Student: The target is a secreted protein, or possibly one domain of it. What is its binding site like?

Tutor: It is mostly helical and rich in arginine and lysine, with nonpolar side chains among them. The structures we discuss are computed, and every change in binding is a prediction rather than a measurement.

Student: Here is the target sequence: MRTATTTALALTTVATLLATVGAASADSGTPSPGSTPTGDGAKALCKRVPKIEKRLERALDRLQGDAAQRGSISRLEKRVQNARKAGHSEIETYLNDKLTFRRSLVPTLEKRQKDLAPVKAWCKANKDGAGK

And here is the starting design, a minibinder of 81 residues: QLPEGFELNEDMYSEWVIIPYALFVNNADLLDDPEFRRLYRRFVRAARAAQRAQKAGDEEGVDRAEDELSNIFLAALEASD

Structure prediction before any mutation:
């Protein structure tokens, strides 16, 4: 466990693992041998860019849909508001914690989109990583 | 703690393992629901496949697992309402 809270544990786990992407390291305990990277994987990444873009766009579209869209932030905001109006404060708190997490997915996914844009430009300028 | 003993490898680079993992952690209270638990079991299978493919350098295997993981994410997001 990398943090003291469940939400912080999940965020810390995600952040720690994202920070170590591209480096070979084994889990503690039973060794898990793997190949040491010989390159940065640019050719494979360039081939994947269109799929990555589509997956990110679909996830953000779902999160940013209206209140009729299951899984949207707006729908969960409406449920929180309805609990508040009904005076169901324990339910409001529970739903608001879920809302805080769901909202946090947007900047995470948007950063991935933002980071992907210069990769896409590089791929176009460099024959999709097929150069020398 | 999530059931099935799933462990996220520290070197996992795929957002489609990491982000759905965070979704299941933050909605672990829904694992009593059979449909949400079935999504979680799908996630565990696909996430393990992605981690094995990454360790093996199998880029096509990672890509196939990511297709499944992105679909699982969307379904779980809907089910977490």
């Amino acid at each position: 466990m990398r943090t003291a809270t469940t939400t912080a544990l999940a965020l810390t786990t995600v952040a720690t693992l994202l920070a170590t992407v591209g480096a070979a390291s084994a889990d503690s305990g039973t060794p898990s041998p793997g190949s040491t990277p010989t390159g940065d994987g640019a050719k494979a990444l360039c081939k994947r860019v269109p799929k990555i873009e589509k997956r990110l766009e679909r996830a953000l579209d779902r999160l940013q849909g209206d209140a009729a869209q299951r899984g949207s932030i707006s729908r969960l905001e409406k449920r929180v508001q309805n609990a508040r109006k009904a005076g169901h404060s324990e339910i409001e708190t529970y739903l608001n914690d879920k809302l805080t997490f769901r909202r946090s997915l947007v900047p995470t996914l948007e950063k991935r989109q933002k980071d992907l844009a210069p990769v896409k430009a590089w791929c176009k300028a460099n024959k999709d990583g097929a150069g020398k | 703690q999530l059931p099935e003993g799933f462990e996220l490898n520290e070197d996992m680079y795929s957002e489609w393992v990491i982000i759905p993992y965070a979704l299941f952690v933050n909605n672990a209270d829904l694992l009593d629901d059979p449909e949400f638990r079935r999504l979680y079991r799908r996630f565990v299978r696909a996430a393990r496949a992605a981690q094995r493919a990454q360790k093996a350098g199998d880029e096509e295997g990672v890509d196939r697992a990511e297709d499944e993981l992105s679909n699982i994410f969307l379904a779980a997001l809907e089910a977490s309402d």

Each step makes a substitution in the best design so far, the template. Does M12E make a better or a worse binder?

Tutor: Neither; predicted binding stays comparable. Binder position 12 lies in a loop, where neither methionine nor glutamate keeps a steady hold on the target. The pose shifts, but the starting design remains the template.

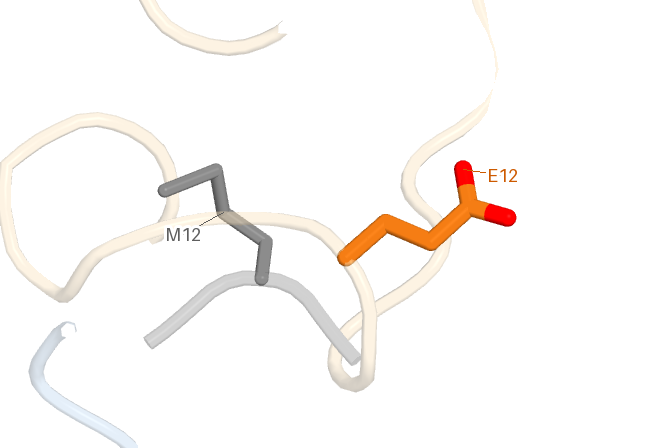
M12E is shown with the old side chain gray and the new one orange; target residues, blue in close-ups, are too distant to appear here. These views use one predicted model apiece and draw its polar contacts as dashes; the text goes by what most predictions agree on, which may be fewer bonds.

Student: Which better describes the E78Q variant, stronger or weaker than the template?

Tutor: Weaker, by prediction, so Glu78 stays. From the binder's third helix, it forms a salt bridge with target Arg62. Glutamine keeps the packing and backbone hydrogen bond with target Arg70, but offers Arg62 only a neutral hydrogen bond. The pose shifts, and binder Asp81 gains a salt bridge to target Arg79, apparently too little to offset the lost charge.

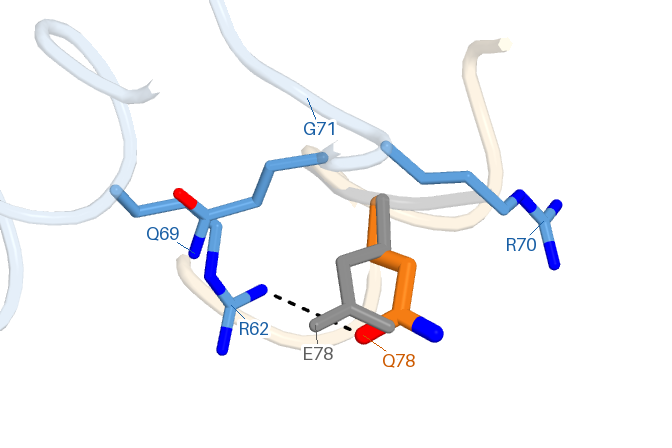
E78Q is shown with target Arg62, Gln69, Arg70 and Gly71.

Student: Does Q54K favor or disfavor binding?

Tutor: It favors binding in the prediction, and Lys54 joins the template. This position in the binder's second helix has no steady target contact before or after, so the contacts don't explain the gain.

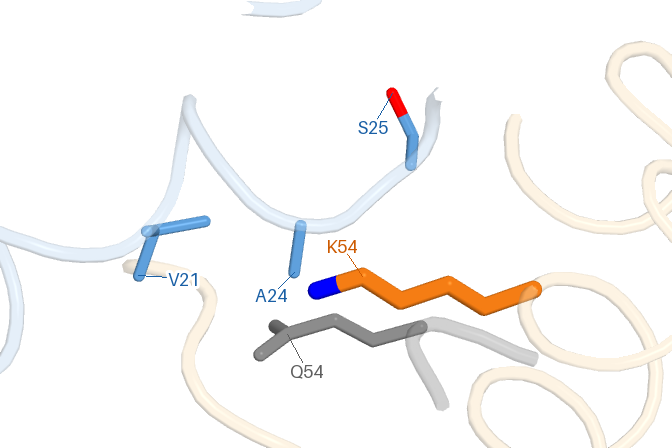
Q54K is shown with target Val21, Ala24 and Ser25.

Student: What is the expected outcome of E78D relative to this new template?

Tutor: Likely comparable, and Glu78 is kept. Aspartate is shorter and gives up the salt bridge that glutamate makes with target Arg70 in this template. It still rests against Arg70, makes a backbone hydrogen bond there, and pairs with target Arg62. That suggests negative charge near Arg62 matters more than exact reach.

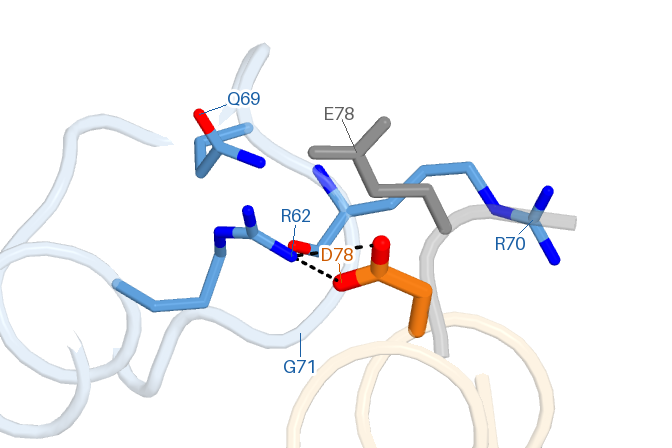
E78D is shown beside target Arg62, Gln69, Arg70 and Gly71.

Student: Does the E78K variant bind more tightly than the template?

Tutor: No; predicted binding is weaker, and it is set aside. Lysine puts a positive charge beside target Arg62, probably trading attraction for repulsion, even though binder Asp81 again gains a salt bridge to target Arg79. Glutamine, aspartate and lysine together point to a preference for an acid here.

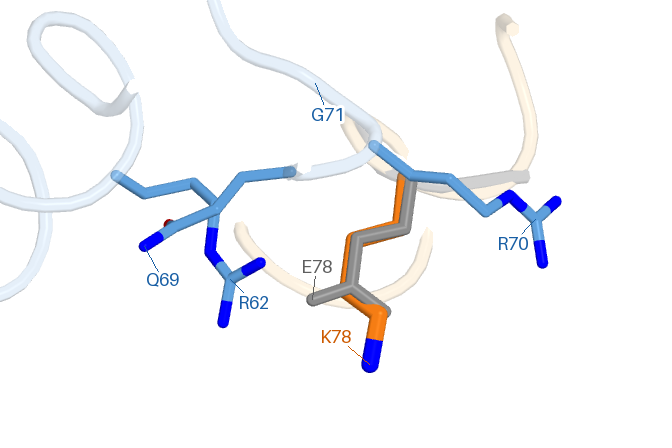
E78K is shown among target Arg62, Gln69, Arg70 and Gly71.

Student: What is the net effect of I18E on binding?

Tutor: No net effect is predicted, so the template stands. Ile18, in the binder's first helix, lies against target Val14, Leu17 and Leu18, whereas glutamate only grazes Leu18. Meanwhile, binder Asp67 gains a salt bridge with target Lys51. Either that compensates, or this nonpolar patch contributes little.

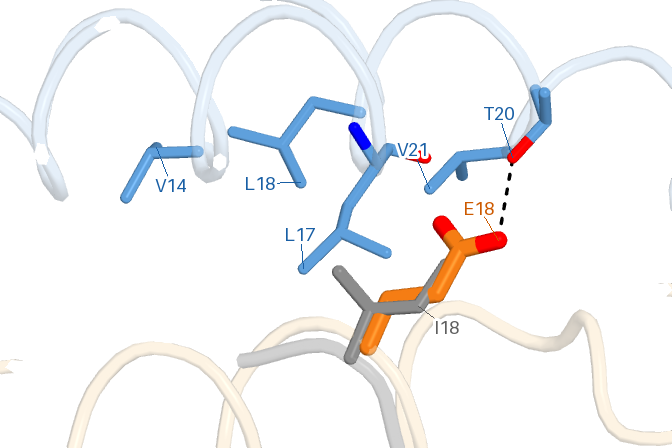
I18E is shown with target Val14, Leu17, Leu18, Thr20 and Val21.

Student: And does I18M make the binder better or worse?

Tutor: Neither; it is modelled as comparable, and Ile18 remains. Methionine is nonpolar but finds no lasting contact. Binder Ile19 and Ala22 also lose touch with target Leu18 and Val14, respectively, while the bridge from binder Asp67 to target Lys51 appears again. The design seems able to spare this patch.

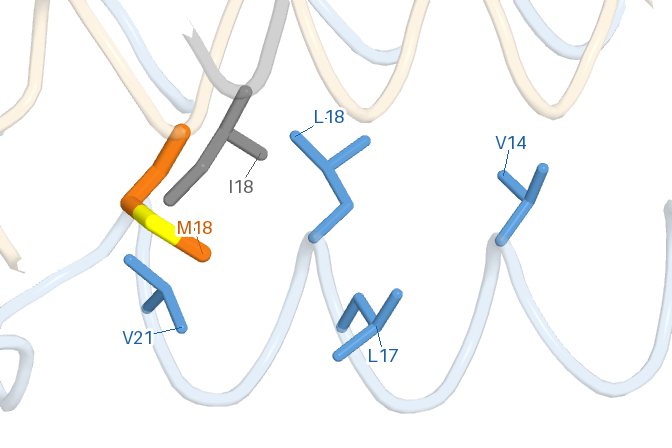
I18M is shown with target Val14, Leu17, Leu18 and Val21.

Student: Is the D29H variant a stronger binder than the template, or a weaker one?

Tutor: It is predicted to bind equivalently, and is not adopted. At this position in the binder's first helix, histidine both touches and hydrogen-bonds to target Tyr94, just as aspartate does, so the negative charge appears dispensable. Binder Ser80 loses its hydrogen bond to target Arg102 without evident cost.

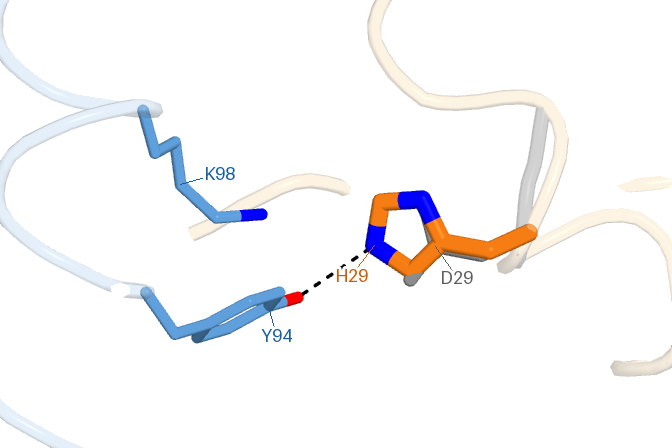
D29H is shown with target Tyr94 and Lys98.

Student: Would A56V favor binding or disfavor it?

Tutor: It does neither in the prediction, so Ala56 stays. In the binder's second helix, neither alanine nor the bulkier valine engages the target consistently.

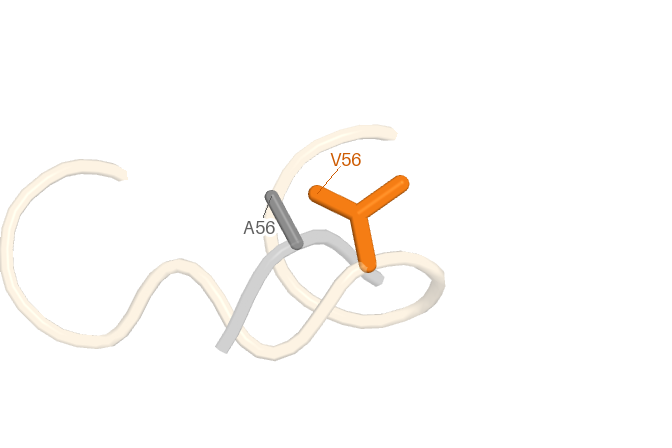
A56V is shown with no target residue near enough to draw.

Student: What outcome should I expect from L8Y?

Tutor: Binding is expected to be comparable, leaving the template unchanged. Leu8, in a binder loop, just brushes target Leu17, and tyrosine has no stable partner. The pose shifts: binder Glu15 gains packing against target Arg112, while the first helix loses contacts with target Val14, Leu17 and Leu18. Again, loosening that patch seems to matter little.

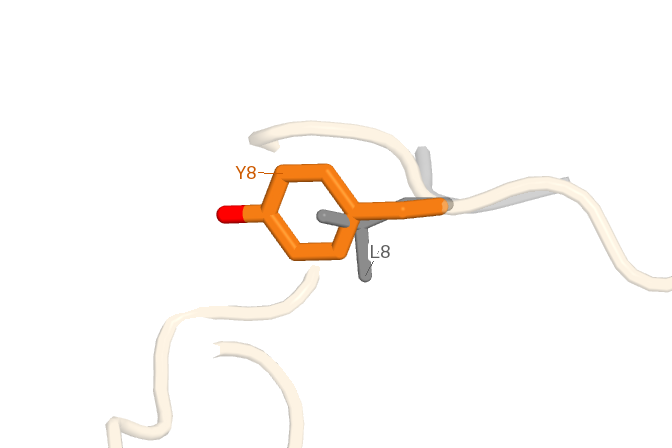
L8Y is shown with the old binder laid onto the new pose and no target residue within drawing range.

Student: Does E59I make binding tighter?

Tutor: No, computed binding is essentially unchanged, and Glu59 remains. In the binder's third helix, either side chain leans on target Ala44, and binder Ile19 picks up a contact with target Leu109. Unlike Glu78, this glutamate has no salt bridge to lose, which may explain the tolerance.

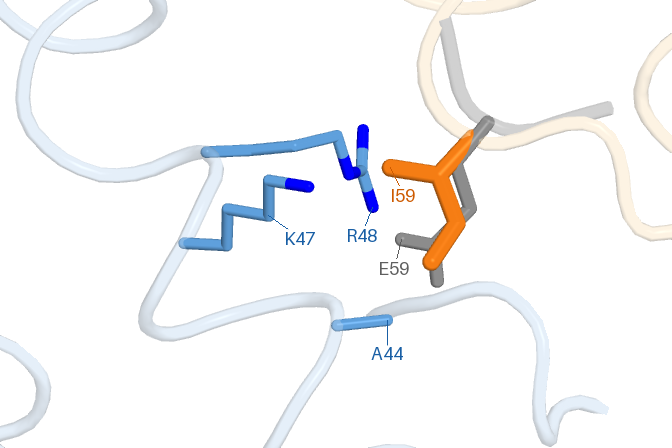
E59I is shown with target Ala44, Lys47 and Arg48.

Student: What is the net effect of putting D29E into the template?

Tutor: None is predicted, so Asp29 is retained. The longer acid preserves the hydrogen bond and packing with target Tyr94. Aspartate, histidine and glutamate all manage this, plausibly why they are interchangeable.

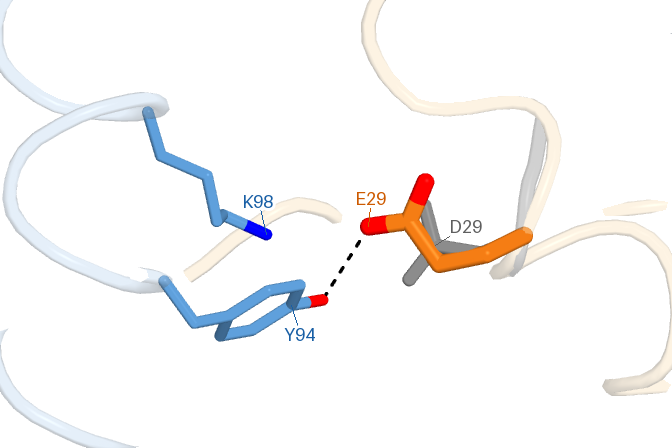
D29E is shown with target Tyr94 and Lys98, with the old binder laid onto the new pose.

Student: Does L77V turn this into a better or a worse binder?

Tutor: A worse one, by prediction, so Leu77 stays. From the binder's third helix, it nestles among target Arg62, Leu63, Gly71 and Arg102. Valine keeps the Gly71 and Arg102 contacts, including a backbone hydrogen bond to the latter, but no longer reaches Arg62 or Leu63. Being nonpolar seems insufficient without the length to fill this space. Valine is also less suited to helices.

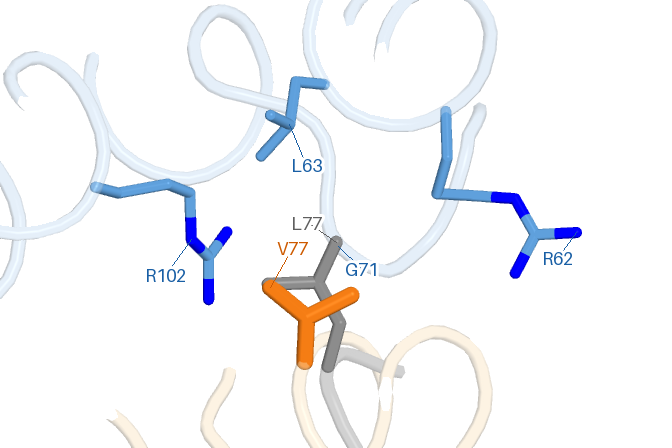
L77V is shown with target Arg62, Leu63, Gly71 and Arg102.

Student: Which describes the L74Q variant, stronger or weaker?

Tutor: Far weaker in the prediction, and it is discarded. Leu74, also in the binder's third helix, lies against target Arg58 and Arg62. Glutamine still touches Arg58 and even adds hydrogen bonds to its backbone and to Arg62. But arginine has a hydrocarbon stem as well as a charged tip. Leucine probably covers those stems well, whereas a polar amide must shed water to sit there, a cost its hydrogen bonds may not repay.

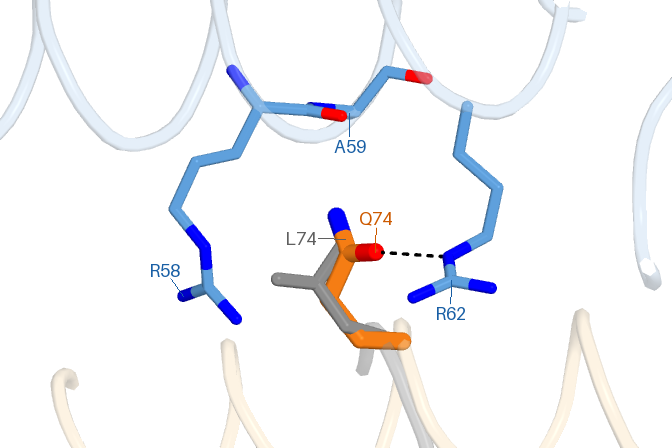
L74Q is shown with target Arg58, Ala59 and Arg62.

Student: Is binding favored or disfavored by L77Q?

Tutor: It is predicted to be strongly disfavored, so the template keeps Leu77. The variant cannot be placed reliably on the target, leaving no new contacts to interpret. Taken with valine, it suggests that the space by target Leu63 needs both leucine's reach and its nonpolar character.

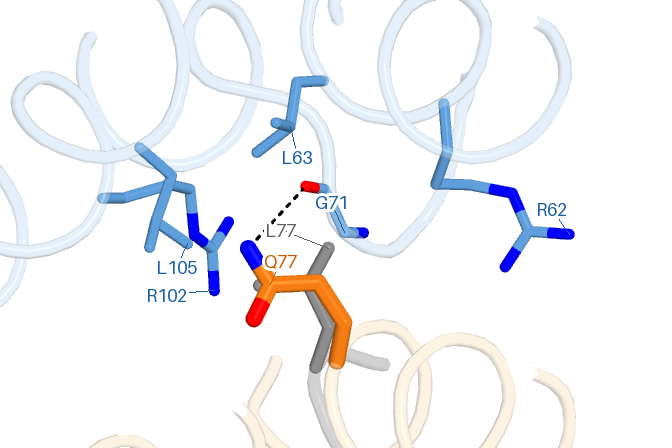
L77Q is shown with target Arg62, Leu63, Gly71, Arg102 and Leu105.

Student: What is the expected outcome of E15M?

Tutor: Binding is expected to improve, and Met15 enters the template. Glu15, in the binder's first helix, touches target Leu18 and forms a salt bridge with target Arg112. Methionine gives these up and instead settles against target Leu56 and Arg112, so nonpolar packing may be worth more here than the charge pair. Binder Asp67 also gains its bridge to target Lys51, but that brings no net gain in the position 18 variants, making it a less likely explanation.

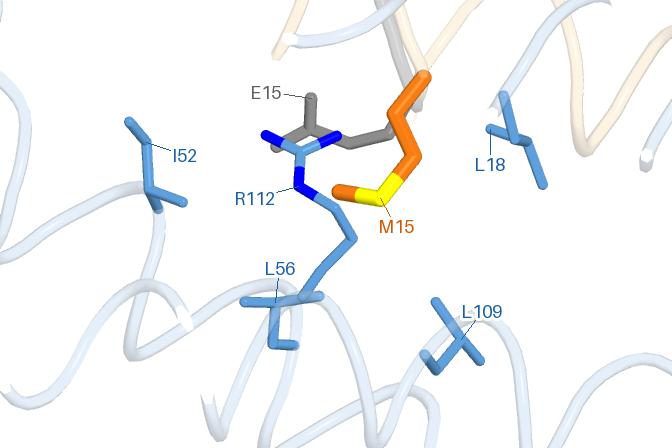
E15M is shown with target Leu18, Ile52, Leu56, Leu109 and Arg112.

Student: Which design is best overall?

Tutor: The one carrying Q54K+E15M. It is predicted to bind far better than the start, and its interface is modelled with confidence. Its sequence is: QLPEGFELNEDMYSMWVIIPYALFVNNADLLDDPEFRRLYRRFVRAARAAQRAKKAGDEEGVDRAEDELSNIFLAALEASD

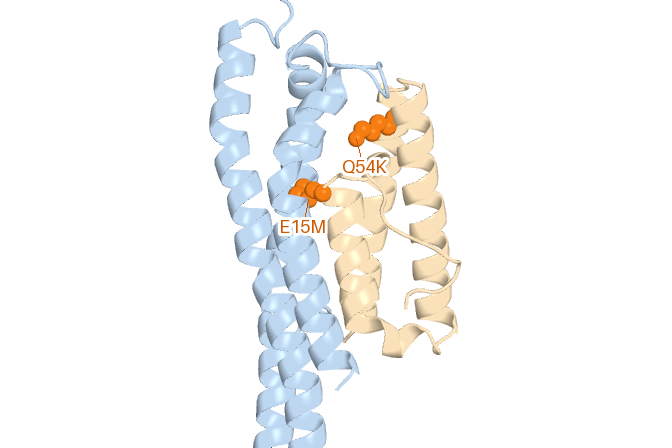
The whole final complex is shown with the target pale blue, the binder pale orange, and the Q54K+E15M side chains as orange spheres.

Student: So what does this target want from a binder?

Tutor: The predictions favor nonpolar contacts set among acidic residues. The clearest evidence is in the binder's third helix: Leu74 against target Arg58 and Arg62, Leu77 reaching target Leu63, and glutamate or aspartate at 78 to pair with Arg62. They also favor binder Met15 against target Leu56 and Arg112, and binder Lys54 for reasons the contacts leave open.

Other modelled contacts go untested by substitution. Binder Asp63, Glu66 and Asp67 meet the basic cluster of target Arg48, Lys51 and Arg55, and binder Asp81 pairs with target Arg75 and Arg102. Binder Trp16 covers target Arg55 and Leu56, binder Phe73 meets target Ala59 and Leu105, and the first helix rests on target Phe101.

Binder positions 8, 12, 18, 29, 56 and 59 tolerate the substitutions tried, without benefit. What the predictions advise against is putting a polar residue like glutamine at 74 or 77, shortening Leu77, and removing or reversing the negative charge at 78.